Engineer: Which surface of the target does the binder cover?

Analyst: A mostly helical face, plus an adjoining loop, on a BON domain-containing protein from Planctomycetia. The binder is a nanobody. Structures and binding outcomes alike are computed, with no experiment behind them.

Engineer: The target sequence is: MKSTSSHQLTTLSRKASMKADSRNEITRAAREVLSASSVRELRFLRVDGNTSHLELTGRVGSYYHKQLAQETIRQVARGMQMVNRVQVTA

The starting nanobody, numbered sequentially rather than by an antibody scheme, is: QVQLVESGGGLVQAEGSLRLSCLVSGDTISNKLIGWYRQAPGKQREFVARIVVENLIVYADSVRGRFTISKDNSKKTLYLQMGSLQPEDTAVYYCYLLNGGDYWGQGTQVTVSS

Modelled complex:
């Protein structure tokens, strides 16, 4: 059941504030998950958040590690778009 | 509809202990970011502790070693065991869940007397 009309105005104001908190918490969580990874190459990757997406940057030695970094942060970044700009340098 | 209800706050003397609980209804808490924040009068809300994912726990420096966060996924309950309490720990403590958006409880007051 969705009682949303009058709640929508109040909800939109709360959601704007809570959405900003949500993006900050997601960004922190993604950094924490990478820094705690047992895979060394992931620990030094950088995560930055903005109003539209998370951006993953840094360098790894393989496409395997580039994909692994993305999958590692997906567990905390549900519902937020990600841009994977990690560079693969052999 | 997700709701968070904190309990366990109260008045305690310095060096005392309290255990806070946060009951989550309306969804599971497994593999979701869940934690505690606090806000003292006239101050900004600050981070206390969080479970980022299963078995990854982060504490604020001011509480590390004195507070222990834990949860019971089957009971949908988050806990904060607070030990060696000091007057500076006096605040309203809020439960927080990240579940497609931010969810906050209404808070429970902790007052530590000297």
């Amino acid at each position: 059941m969705k009682s949303t009309s009058s709640h929508q105005l109040t909800t939109l104001s709360r959601k704007a504030s809570m959405k900003a908190d949500s993006r900050n918490e997601i960004t922190r969580a993604a950094r924490e998950v990478l820094s705690a990874s047992s895979v060394r190459e992931l620990r030094f990757l950088r995560v930055d958040g903005n109003t539209s997406h998370l951006e993953l940057t840094g360098r790894v030695g393989s496409y395997y590690h580039k994909q692994l970094a993305q999958e590692t942060i997906r567990q905390v970044a549900r519902g937020m778009q990600m841009v994977n700009r990690v560079q693969v340098t052999a | 509809q997700v709701q968070l209800v904190e309990s366990g706050g109260g008045l305690v003397q310095a060096e005392g202990s309290l255990r806070l609980s946060c009951l989550v209804s309306g969804d599971t808490i497994s593999n979701k970011l869940i934690g505690w924040y606090r806000q003292a009068p006239g101050k900004q809300r600050e981070f206390v502790a969080r479970i980022v994912v299963e078995n990854l726990i982060v504490y604020a420096d001011s509480v590390r070693g004195r507070f222990t966060i834990s949860k019971d996924n089957s009971k949908k309950t988050l806990y904060l065991q607070m030990g060696s309490l000091q007057p500076e720990d006096t605040a309203v403590y809020y439960c927080y869940l990240l579940n497609g958006g931010d969810y906050w409880g209404q808070g429970t007051q902790v007052t530590v007397s000297s």

Each trial alters the incumbent, the best design so far. Does the CDR2 swap V53L affect binding?

Analyst: It seems to: predicted binding weakens. Binder Val53 rests against target Val33 and Gln75. Leucine is also hydrophobic, only longer, but the variant has no reliable pose to explain the loss.

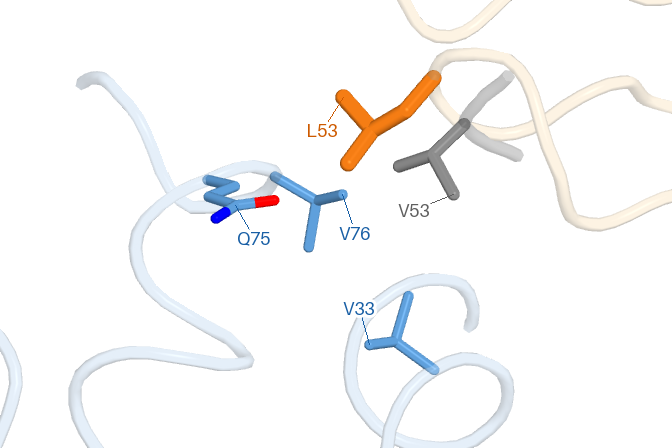
V53L near target Val33, Gln75 and Val76, with the old side chain gray, the new one orange and target residues blue. The close-ups each come from a single predicted structure, whose polar contacts are dashed; the text goes by what most predictions agree on, which may be fewer bonds.

Engineer: Is V52R+V58Y+D102Y beneficial, detrimental or neutral?

Analyst: Detrimental, as modelled. In CDR2, Val52 touches target Ala29 and Val58 touches target Glu32, while CDR3's Asp102 hydrogen-bonds to the backbone of target Ser22. Bulkier replacements may crowd these contacts, though their placement is uncertain.

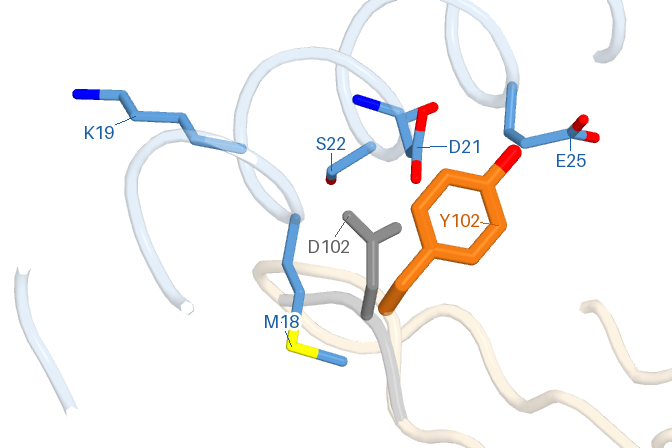
D102Y, laid onto the incumbent's pose, near target Asp21 and Ser22.

Engineer: What does N31Y+L56H+D102N do to the interaction?

Analyst: It loosens the predicted interaction, leaving no dependable pose. CDR1's Asn31 only grazes the target, but CDR2's Leu56 lies across target Glu32, Val33 and Ala36. Polar histidine may suit that patch poorly, although Asp102 on the binder also loses its charge.

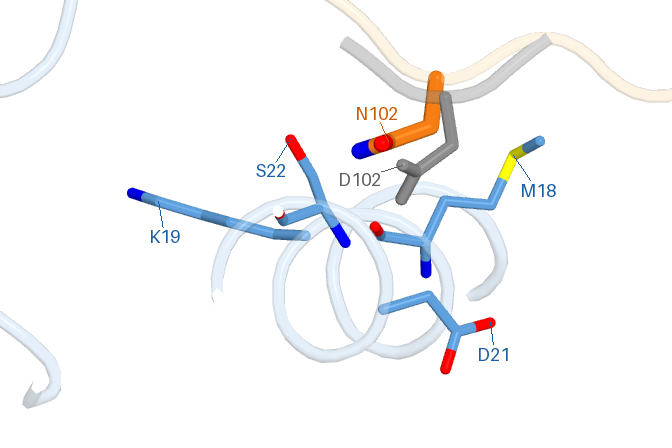
D102N, laid onto the incumbent's pose, near target Lys19 and Ser22.

Engineer: Briefly, how does V52I+V53L+G101D change binding?

Analyst: It erodes predicted binding. The CDR2 valines facing target Ala29, Val33 and Gln75 grow larger, and CDR3's Gly101, which has no lasting contact, becomes acidic. The new geometry is unresolved, and so is the cause.

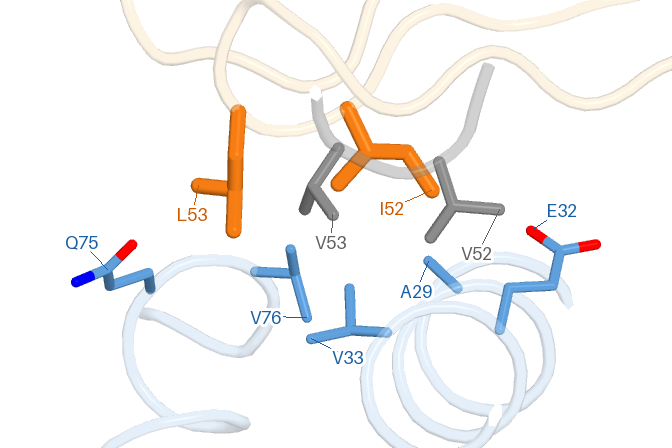
V52I+V53L near target Ala29, Val33 and Gln75.

Engineer: Does R50Y tend to improve or spoil binding?

Analyst: It tends to spoil it, the prediction says. CDR2's Arg50 forms salt bridges with target Glu25 and Glu32, despite the target's Arg28 nearby. Tyrosine cannot be placed confidently, but losing the positive charge is a likely cost.

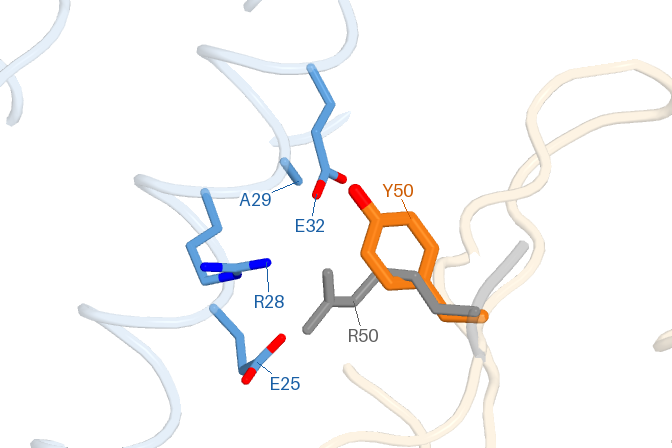
R50Y, laid onto the incumbent's pose, near target Glu25, Arg28 and Glu32.

Engineer: Does V58T affect binding?

Analyst: Apparently so: computed binding weakens. Binder Val58 leans on target Glu32. Threonine is similar in size but trades a methyl for a hydroxyl, so nonpolar contact may matter here. No trustworthy pose confirms that.

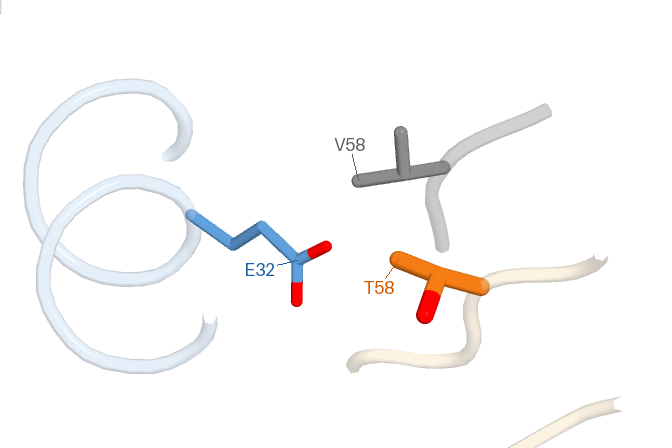
V58T beside target Glu32.

Engineer: Which label fits V53L+G101R+Y103H?

Analyst: Detrimental, by prediction. CDR3's Gly101 and Tyr103 make no persistent target contact, and the variant's pose is unclear. V53L already loses alone, so the CDR3 swaps need not be responsible.

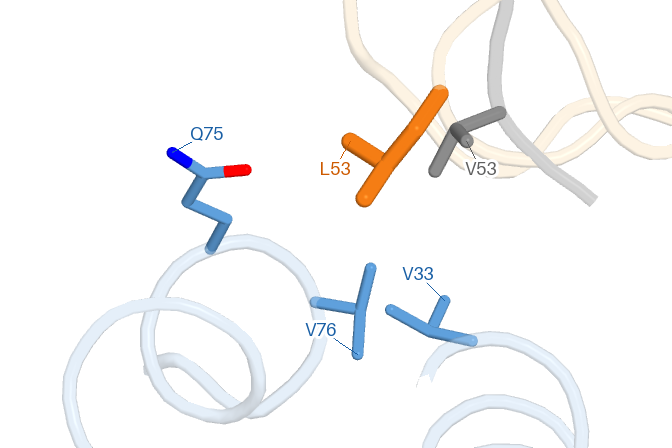
V53L near target Val33, Gln75 and Val76.

Engineer: What does L56D+V58W+D102L do to the interaction?

Analyst: It is expected to loosen it. Aspartate replaces binder Leu56 near acidic target Glu32, tryptophan adds bulk nearby, and Leu102 offers no side-chain hydrogen bond to target Ser22. Without a settled pose, each is only a possible cause.

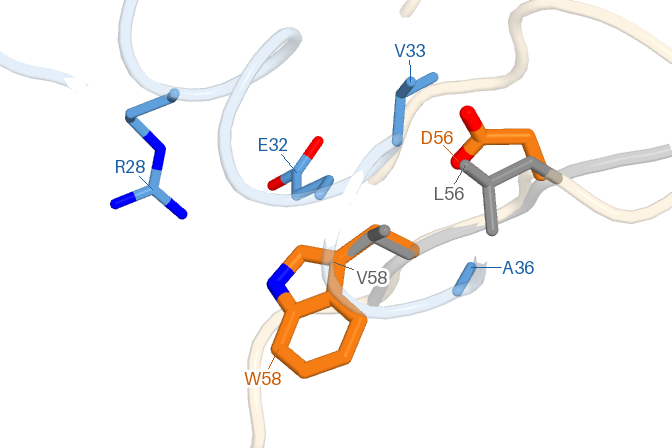
L56D+V58W, laid onto the incumbent's pose, near target Glu32, Val33 and Ala36.

Engineer: How does L33S+R50K+D102I change binding?

Analyst: It erodes modelled binding, so the start remains the incumbent. CDR1's Leu33 only brushes target Ala29. Lysine keeps binder Arg50's charge but may span the target's glutamates less well, and isoleucine removes binder Asp102's polar group. The new contacts are uncertain.

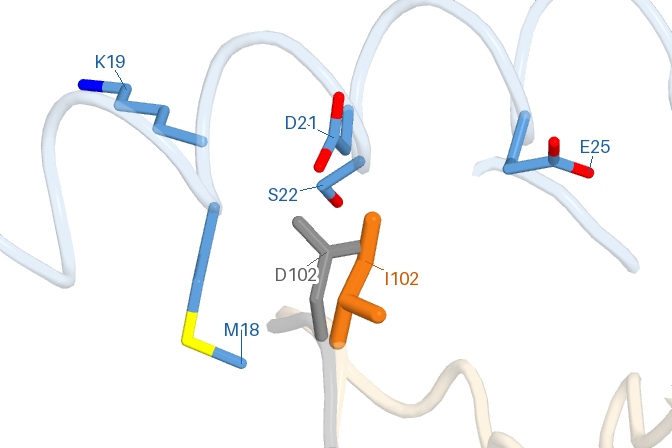
D102I, laid onto the incumbent's pose, near target Lys19 and Ser22.

Engineer: Does K32P+Y96R+L98I tend to improve or spoil binding?

Analyst: It tends to improve predicted binding and becomes the incumbent. In CDR3, Arg96 exchanges tyrosine's contact with target Glu25 for a salt bridge to Asp21, and Ile98 reaches target Glu25 as well as Ile26. CDR1's Pro32 skims target Arg78, where lysine had no steady contact. The pose shifts and binder Leu33 meets Glu25 on the target, so no single swap earns the credit.

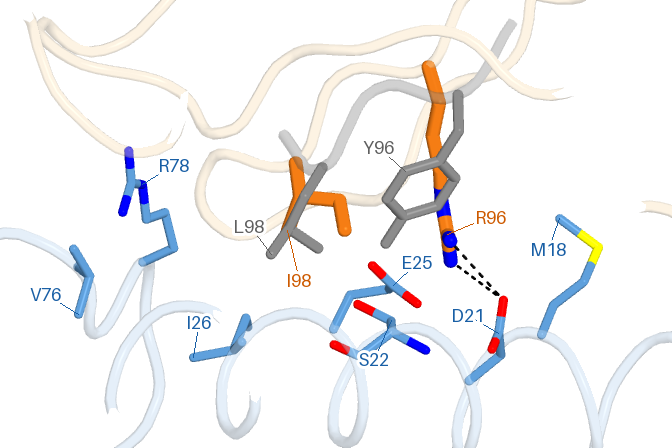
Y96R+L98I near target Asp21, Glu25 and Ile26.

Engineer: Does L33K+R50K+L56Y affect binding?

Analyst: It seems to: predicted binding weakens greatly. Binder Leu33 now sits against target Glu25 and Ala29, Arg50 holds its salt bridges, and Leu56 covers the patch around target Val33. Disturbing them together probably undermines the interface, though no credible pose shows how.

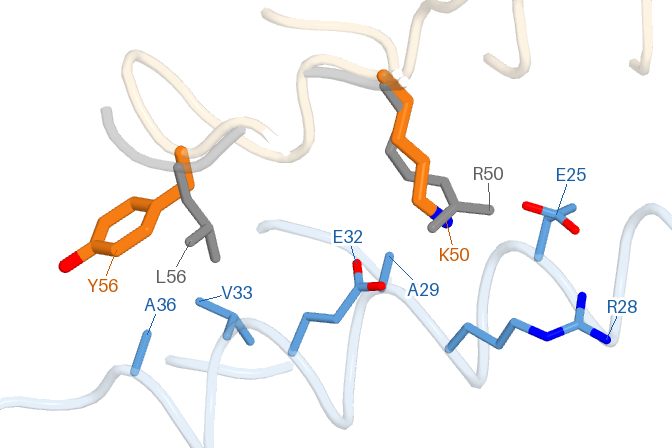
R50K+L56Y, laid onto the incumbent's pose, near target Glu25, Glu32 and Val33.

Engineer: Is V53L+R96Y+G100E beneficial, detrimental or neutral?

Analyst: Beneficial in the prediction, and all three swaps carry forward. Binder Leu53 nestles against target Val33, Gln75 and Val76, where valine now only grazed the latter two. Restored Tyr96 gives up the bridge to target Asp21 but touches and hydrogen-bonds to Glu25. CDR3's Glu100 lies against target Arg78, which glycine scarcely reached. Binder Leu33, Tyr37 and Arg45 also gain contacts with target Ile26, Asp21 and Met18, respectively. Since V53L loses alone earlier, either its value depends on context or its companions outweigh it.

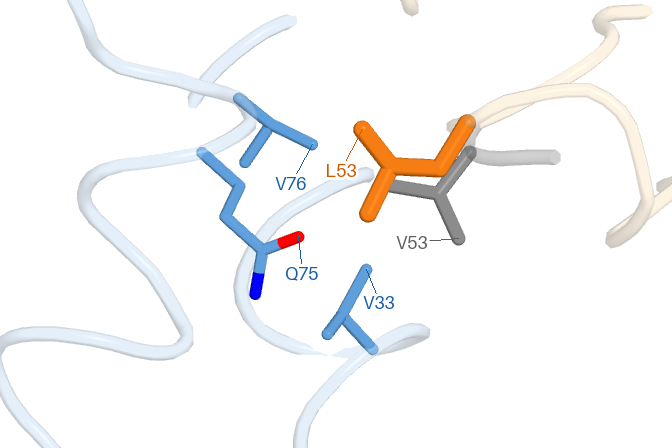
V53L with target Val33, Gln75 and Val76.

Engineer: What does L33F+R50H+V58D do to the interaction?

Analyst: It loosens the modelled interaction severely, leaving the pose undetermined. Phenylalanine may crowd binder Leu33's site on target Glu25, Ile26 and Ala29. Mostly neutral histidine probably forfeits binder Arg50's salt bridges, and Asp58 could repel target Glu32.

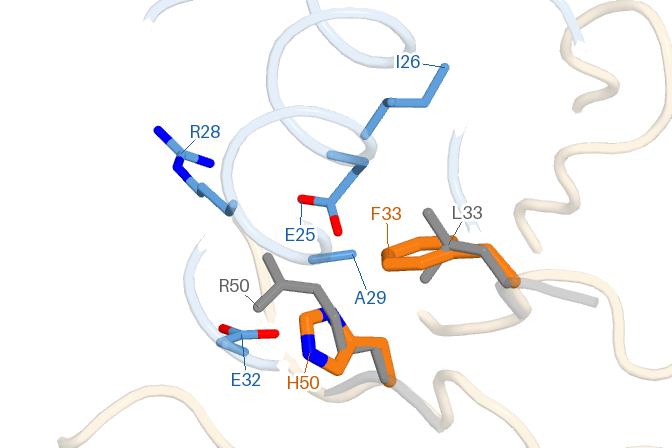
L33F+R50H, laid onto the incumbent's pose, near target Glu25, Ile26 and Glu32.

Engineer: How does D102S change binding?

Analyst: It boosts predicted binding and joins the incumbent. By now binder Asp102 touches target Lys19 and Ser22, with a salt bridge to the first and a hydrogen bond to the second. Serine keeps only the hydrogen bond, so the contacts alone don't explain the gain.

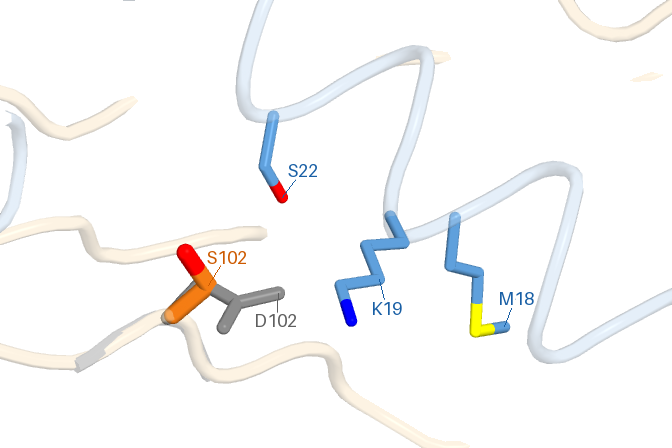
D102S near target Met18, Lys19 and Ser22.

Engineer: Does S30Q+N99Y+E100L tend to improve or spoil binding?

Analyst: It tends to spoil computed binding. CDR1's Ser30 hydrogen-bonds to target Arg78 and binder Glu100 now forms a salt bridge with it. Both links vanish, as does binder Pro32's contact. CDR3's Tyr99 and Leu100 press against that arginine, but packing apparently cannot replace its polar partners.

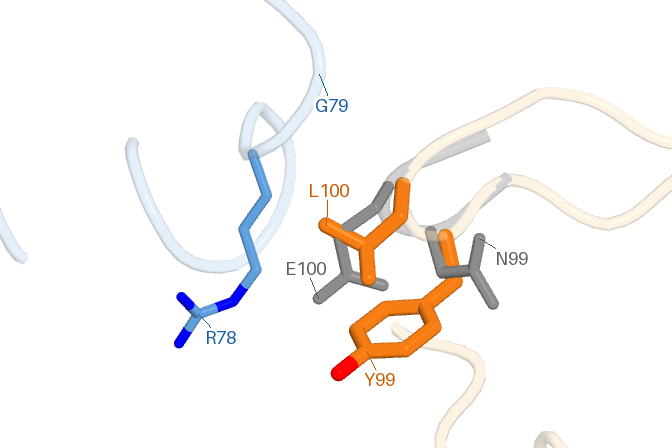
N99Y+E100L near target Arg78 and Gly79.

Engineer: Does P32Y+Y96R+E100G affect binding?

Analyst: It seems to: predicted binding falls sharply. Binder Tyr32 touches target Arg78 as proline does, but Gly100 loses the salt bridge there. Binder Arg96 bridges to target Asp21 and Glu25 in place of tyrosine's hydrogen bond and packing. Binder Ile98 trades target Ser22 for Glu25, while binder Leu33 and Trp104 lose their contacts with target Glu25 and Met18. Y96R also appears in an earlier winner, so it cannot simply take the blame.

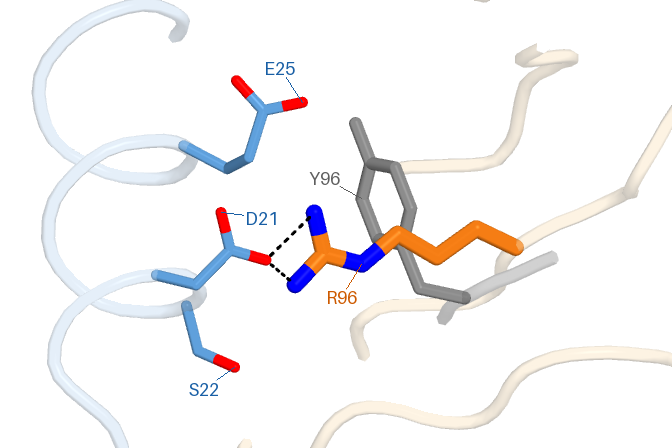
Y96R near target Asp21, Ser22 and Glu25.

Engineer: Which design ranks highest overall?

Analyst: The one carrying K32P+V53L+L98I+G100E+D102S, with a confident interface and far better predicted binding than the start: QVQLVESGGGLVQAEGSLRLSCLVSGDTISNPLIGWYRQAPGKQREFVARIVLENLIVYADSVRGRFTISKDNSKKTLYLQMGSLQPEDTAVYYCYLINEGSYWGQGTQVTVSS

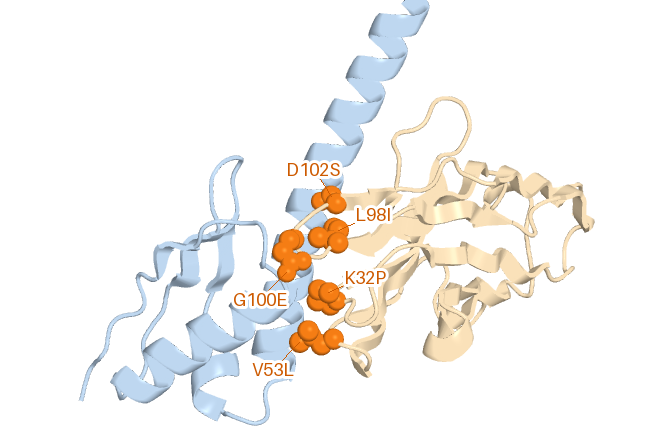
The final complex, target pale blue and binder pale orange, with side chains that differ from the start as orange spheres.

Engineer: What does this target want from a binder?

Analyst: The predictions favor matched charges around a nonpolar center. Binder Arg50 pairs with target Glu25 and Glu32, and binder Tyr37 and Tyr96 hydrogen-bond to that same Glu25. Binder Glu100 and Ser30 give target Arg78 polar partners, with the binder's Pro32 alongside. The binder's aliphatic Leu33, Val52, Leu53, Leu56, Val58 and Ile98 cover the helices, and framework Arg45 and Trp104 cover target Met18. Facing target Ser22, small, neutral Ser102 is preferred to aspartate.

They disfavor tyrosine at binder position 50 and threonine at 58. Less certainly, because those swaps come in groups, they argue against bulky or polar replacements at 33, 52 and 56, and against removing the polar partners of target Arg78.